# A minibinder against a Pseudomonas condensation domain-containing protein

The starting design, an 82-residue minibinder, laid its first strand alongside a strand of its target, a condensation domain-containing protein from Pseudomonas, and rested two more strands against a neighbouring helix. All structures and binding outcomes here were computed, and none was measured.

Target sequence: MNARQLLELFDRHAVALEVDGDKLRCKAPRGFLTGEMLQALKLHKLELIARLNGADPAAIPRRSDGQADVPLSFSQRQLWFLDQLEPGSAFYNVPTAVTLKGPLDVTVLESALNGLVARHEILRTTFRSIDGEPRQVVHAAMPLMLSVTDLRSAADAERETIIRAAVEHDAKSPFDLAHGPLFRASLLRLADDEYLWLYCVHHIIA

Starting design: MPEDELDLKYGNGLVEVDPNGDVIPYLLREEEDLYYIARYLYDPKTDKLKLLDPNPPRFKTKEEAYEYARKNYGDFGKFFDQ

The binder's Gly13, Val15 and Val17 paired backbone to backbone with target Ala28, Cys26 and Leu24, while its Val23 and Tyr42 met the helix around target Leu38. Each trial mutated the parent, meaning the best design so far. Residues below are the binder's unless marked as the target's.

## Trial 1: serine in place of Asn12, tryptophan in place of Val15, leucine in place of Tyr42

Asn12 hydrogen-bonded to the backbone of target Gly31 and Leu33, Val15 lay against target Leu33 and Leu38, and Tyr42 covered target Gly35, Leu38 and Gln39. According to the model, the mutations left binding about the same, and the parent stayed.

Trp15 kept the valine's contacts, Ser12 met target Pro29, and Leu42 only grazed the helix. The pose shifted, and new contacts, including a backbone bond from Tyr10 to target Gly31, may have offset the losses.

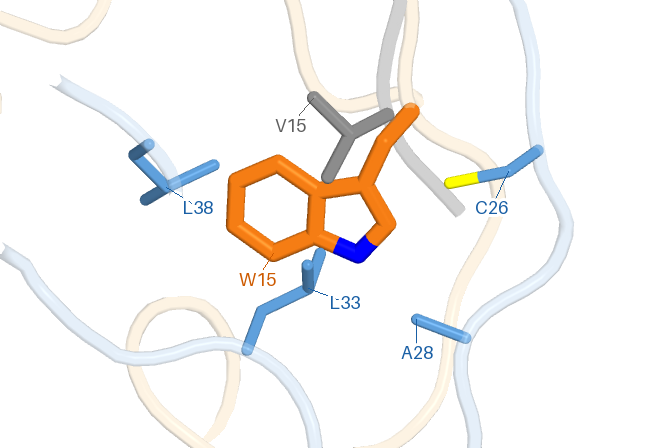
Tryptophan in place of Val15 near target Cys26, Leu33 and Leu38, with the old side chain gray, the new one orange and target residues blue. Each close-up shows one of several predicted models, with close polar atoms joined by dashes; the text follows the consensus of the predictions, so the two can differ.

## Trial 2: methionine in place of Asn12, tyrosine in place of Gly13, serine in place of Tyr42

Asn12 and Tyr42 held the target's loop and helix, and Gly13 paired with target Ala28. The variant was predicted to bind far more loosely than the parent.

No reliable pose emerged. A ring may fit poorly where glycine approached the target so closely, though any of the three could be responsible.

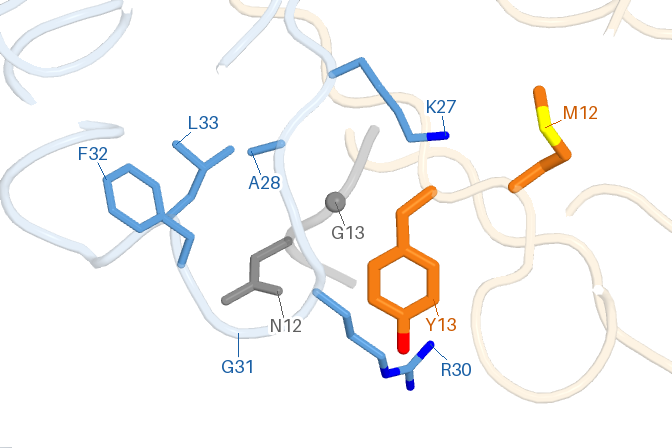
Tyrosine and methionine in place of Gly13 and Asn12, overlaid near target Ala28, Gly31 and Leu33.

## Trial 3: tyrosine in place of Leu8, phenylalanine in place of Tyr10, glycine in place of Val23

Leu8 touched target Thr34 and Leu38, Tyr10's backbone bonded to target Arg30, and Val23 sat against target Leu38 and Lys42. In this binder, the mutations sharply reduced predicted binding.

The model could not place the variant with confidence. Glycine plausibly both removed nonpolar packing and loosened the second strand.

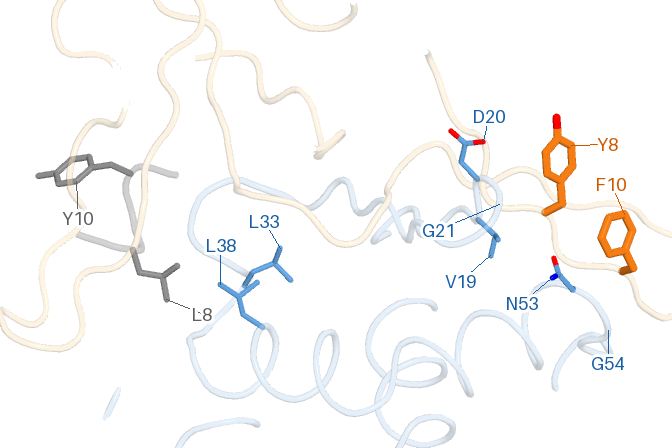
Tyrosine and phenylalanine in place of Leu8 and Tyr10, overlaid near target Leu33 and Leu38.

## Trial 4: glutamine in place of Val23, histidine in place of Tyr42, tryptophan in place of Phe79

Val23 and Tyr42 shared target Leu38, while Phe79 lay over target Glu18, Arg25 and Lys27. The computed consequence was much worse binding.

Again the pose was unresolved. Two more polar side chains beside the target's leucine may have been costly.

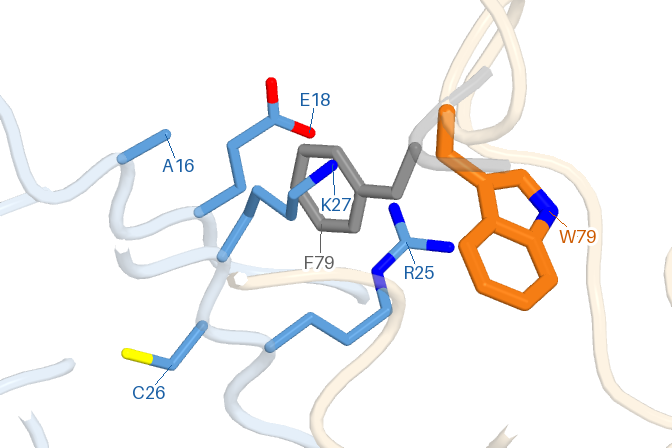
Tryptophan in place of Phe79, overlaid near target Glu18, Arg25 and Lys27.

## Trial 5: tyrosine in place of Leu14, valine in place of Asp18, histidine in place of Asn20

Leu14 leaned on target Lys27, Asp18's backbone bonded to target Lys45, and Asn20 brushed that same lysine. These mutations made predicted binding far weaker.

No dependable complex formed. Aspartate and asparagine often stabilize turns, so the one following the first strand may have suffered.

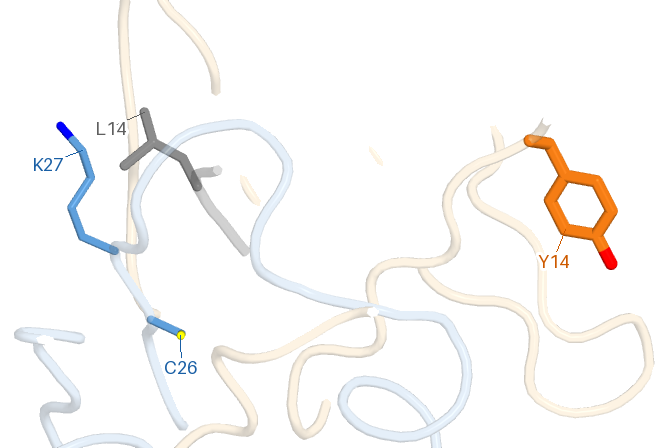
Tyrosine in place of Leu14, overlaid near target Cys26 and Lys27.

## Trial 6: threonine in place of Tyr10, valine in place of Asp22

Tyr10 bonded to target Arg30 through its backbone, and Asp22 formed a salt bridge with target Lys42. With both mutations in place, the target was predicted to be engaged far worse than by the parent.

The pose was uncertain. Valine cannot make that salt bridge, a likely but unisolated cause.

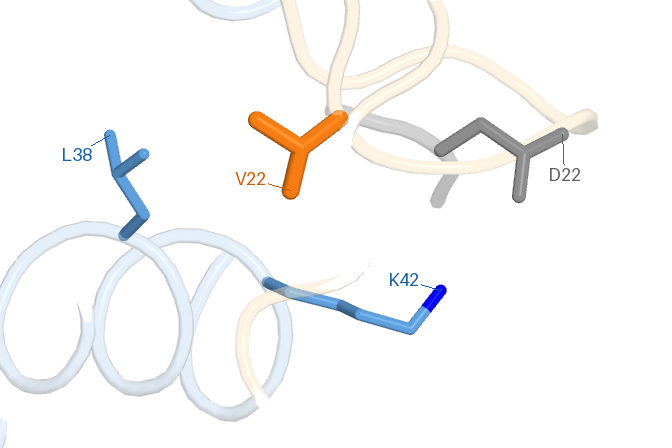
Valine in place of Asp22, overlaid near target Leu38 and Lys42.

## Trial 7: glutamate in place of Lys9, proline in place of Glu16

Lys9 skimmed target Arg30, and Glu16 rested against target Arg25. By the model's account, the pair greatly diminished binding.

No convincing pose remained. Proline removed an acid beside the target's arginine and, lacking a backbone NH, probably also disturbed the pairing strand.

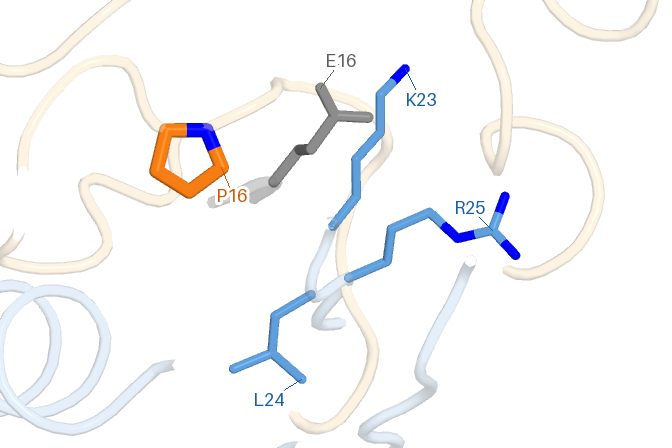
Proline in place of Glu16, overlaid near target Lys23, Leu24 and Arg25.

## Trial 8: tyrosine in place of Asn20, valine in place of Leu41, leucine in place of Lys78

Asn20 brushed target Lys45, while Leu41 and Lys78 had no lasting target contact. The variant was predicted to bind more tightly and became the parent.

Leu78 settled against target Arg25 and Lys27, whereas Tyr20 and Val41 added no clear contact. Trading a positive charge for a side chain that could pack along those basic residues probably helped. The gain came despite a few lost contacts, including Tyr42's hydrogen bond to target Gln39.

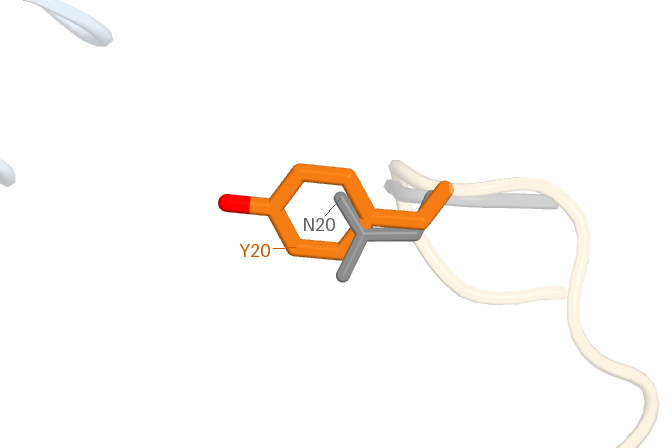
Tyrosine in place of Asn20, with no target residue close enough to draw.

## Trial 9: leucine in place of Asn12, lysine in place of Glu16, valine in place of Leu78

Asn12 still bonded to the target's loop, Glu16 now formed a salt bridge with target Arg25, and Leu78 touched that arginine too. In this parent, the mutations cut predicted binding severely.

The model found no trustworthy pose. Reversing the charge at position 16 likely replaced attraction with repulsion.

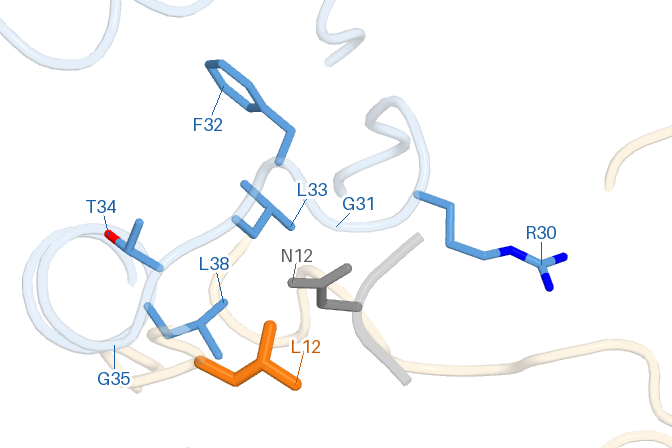
Leucine in place of Asn12, overlaid near target Arg30, Gly31 and Leu33.

## Trial 10: isoleucine in place of Pro19, phenylalanine in place of Asp47

Pro19 nestled against target Asp22 and Lys23, its backbone bonding to target Lys45, while Asp47 grazed target Gly35. The modelled effect on binding was a steep decline.

The placement was unreliable. Proline's rigidity may have been holding the turn in shape.

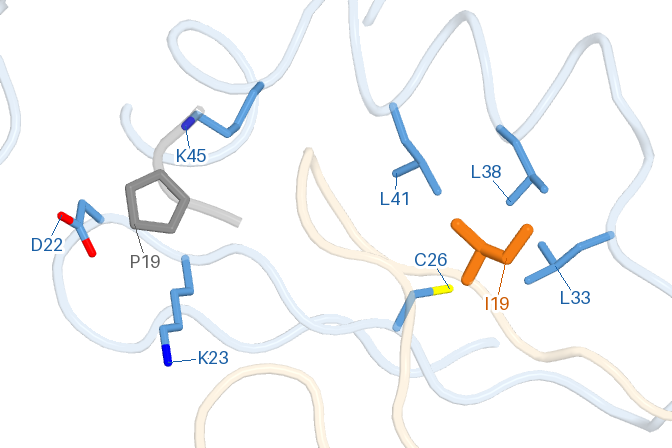
Isoleucine in place of Pro19, overlaid near target Asp22, Lys23 and Lys45.

## Trial 11: proline in place of Leu8, glutamate in place of Tyr10

Leu8 touched target Thr34 and Leu38, and Tyr10 by now had no consistent contact. The mutations made predicted binding stronger, and both were carried forward.

Pro8 lay against target Thr34 and Gly35, while Glu10 stayed free. Tyr42 gained a hydrogen bond to the backbone of target Gly35, and Val23 regained contact with target Lys42. A compact, stiffer loop perhaps seated the binder better on the helix.

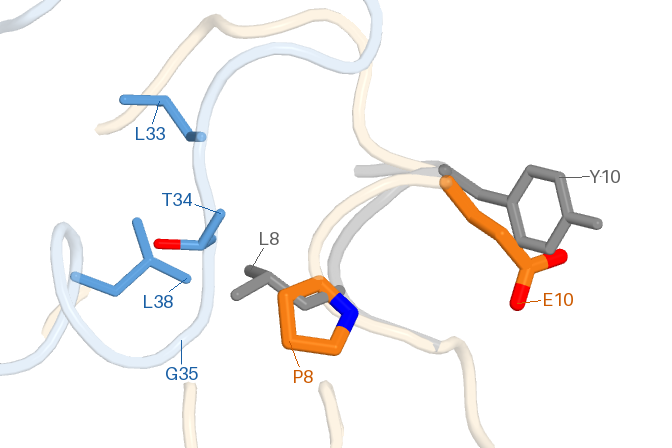
Proline and glutamate in place of Leu8 and Tyr10, near target Thr34, Gly35 and Leu38.

## Trial 12: phenylalanine in place of Tyr42, arginine in place of Pro44, tryptophan in place of Tyr73

Tyr42 bonded to target Gly35 and covered the helix, Pro44 brushed target Gln39, and Tyr73 made no stable contact. With these mutations in place, the modelled binder engaged the target worse than the parent did.

Phe42 kept the packing but lost the hydrogen bond, Arg44 found no partner, and Trp73 only skimmed target Arg25. The contacts did not single out a cause.

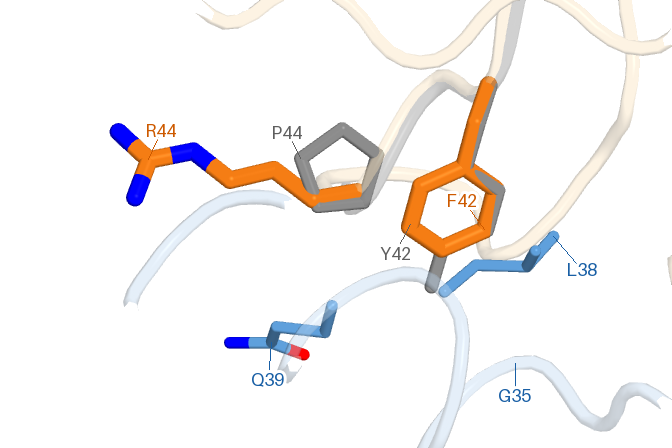
Phenylalanine and arginine in place of Tyr42 and Pro44, near target Gly35, Leu38 and Gln39.

## Trial 13: asparagine in place of Glu16, methionine in place of Leu52

Glu16 formed its salt bridge with target Arg25, and Leu52 had no regular target contact. The model indicated that the pair greatly weakened binding.

No credible pose was found. Proline, lysine and asparagine had now each accompanied a large loss, suggesting that position 16 needed its negative charge.

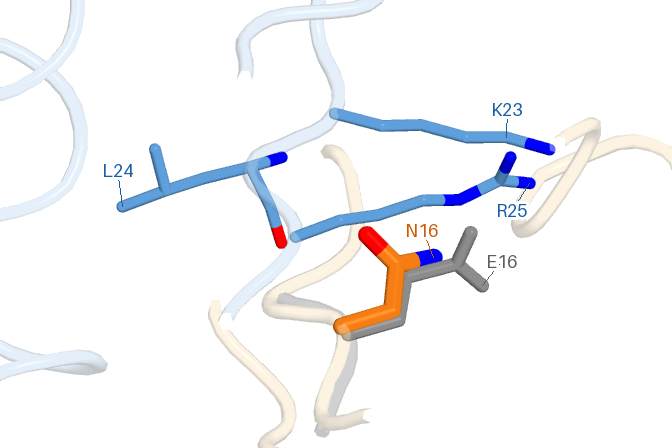
Asparagine in place of Glu16, overlaid near target Lys23, Leu24 and Arg25.

## Trial 14: isoleucine in place of Val41, phenylalanine in place of Tyr42, glutamate in place of Asp43

Of these, only Tyr42 held the target steadily, at the helix. Predicted binding was on par with the parent, which was retained.

Ile41 reached target His179, Glu43 stayed free, and Phe42 again packed without the hydrogen bond. Unless the isoleucine compensated, the hydroxyl mattered little, pointing to Arg44 or Trp73 as the trouble in trial 12.

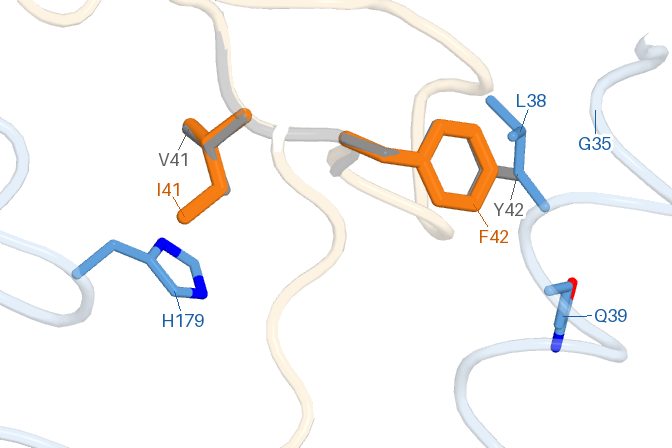
Phenylalanine and isoleucine in place of Tyr42 and Val41, near target Gly35, Leu38, Gln39 and His179.

## Trial 15: glutamine in place of Asn12, alanine in place of Pro25, aspartate in place of Glu32

Asn12 now only grazed target Ala28 and Arg30, and the other two had no persistent contact. In this binder, the mutations boosted predicted binding, giving a new parent.

Gln12 lay against target Arg30, perhaps through its longer reach, while Pro19 lost its bond to target Lys45. Ala25 and Asp32 gained no contacts but could have acted through the fold.

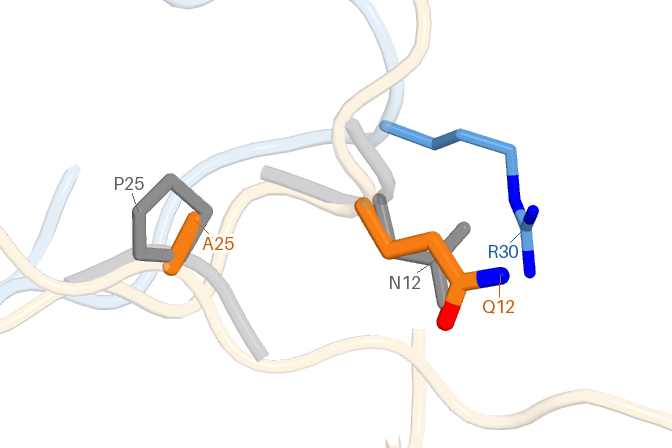
Glutamine and alanine in place of Asn12 and Pro25, with target Arg30.

## Trial 16: tyrosine in place of Gln12, tyrosine in place of Gly21, lysine in place of Asn55

Gln12 touched target Arg30, Gly21's backbone bonded to target Lys42, and Asn55 brushed target His169. The predicted result was much poorer binding.

Tyr21 kept the bond and packed against target Lys42 and Lys45, but Tyr12 only skimmed the loop and Lys55 found no partner. The pose shifted, parting Leu14 from target Lys27 and breaking Asp22's salt bridge. The added bulk probably displaced the binder.

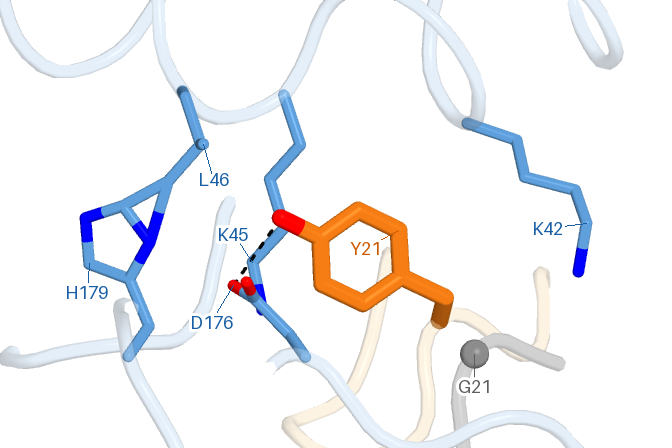
Tyrosine in place of Gly21, near target Lys42, Lys45 and Leu46.

## What the predictions favor

The best design came from trial 15 and combined the mutations of trials 8, 11 and 15. It was predicted to bind far better than the start, with a confidently modelled interface.

Final design: MPEDELDPKEGQGLVEVDPYGDVIAYLLREEDDLYYIARYVYDPKTDKLKLLDPNPPRFKTKEEAYEYARKNYGDFGLFFDQ

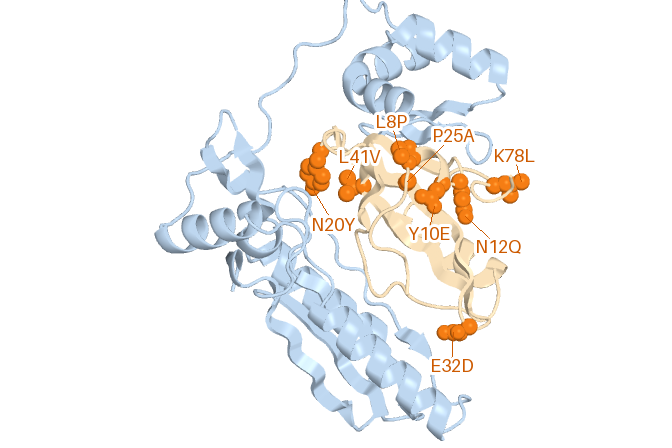
The final complex, with the target pale blue, the binder pale orange and side chains that differ from the start as orange spheres.

Every trial changed several residues, so individual preferences remain inferences. The predictions favor an intact strand at binder positions 13 to 17, paired with the target's Leu24 to Ala28. Around it they favor acids facing basic residues: Glu16 for target Arg25, and Asp22 for target Lys42 and, in the final design, Arg128. Target Leu38 suits nonpolar partners at positions 15 and 23 and a ring at 42, although leucine there was tolerated alongside Trp15 and Ser12. At the edges, the favored residues were proline at 8, glutamine at 12, and leucine rather than lysine at 78.

The changes to avoid are removing either acid, putting proline in the pairing strand, replacing Gly13 or Gly21 with bulky residues, disturbing the turn at Asp18 and Pro19, and placing tiny or polar side chains at 23 and 42.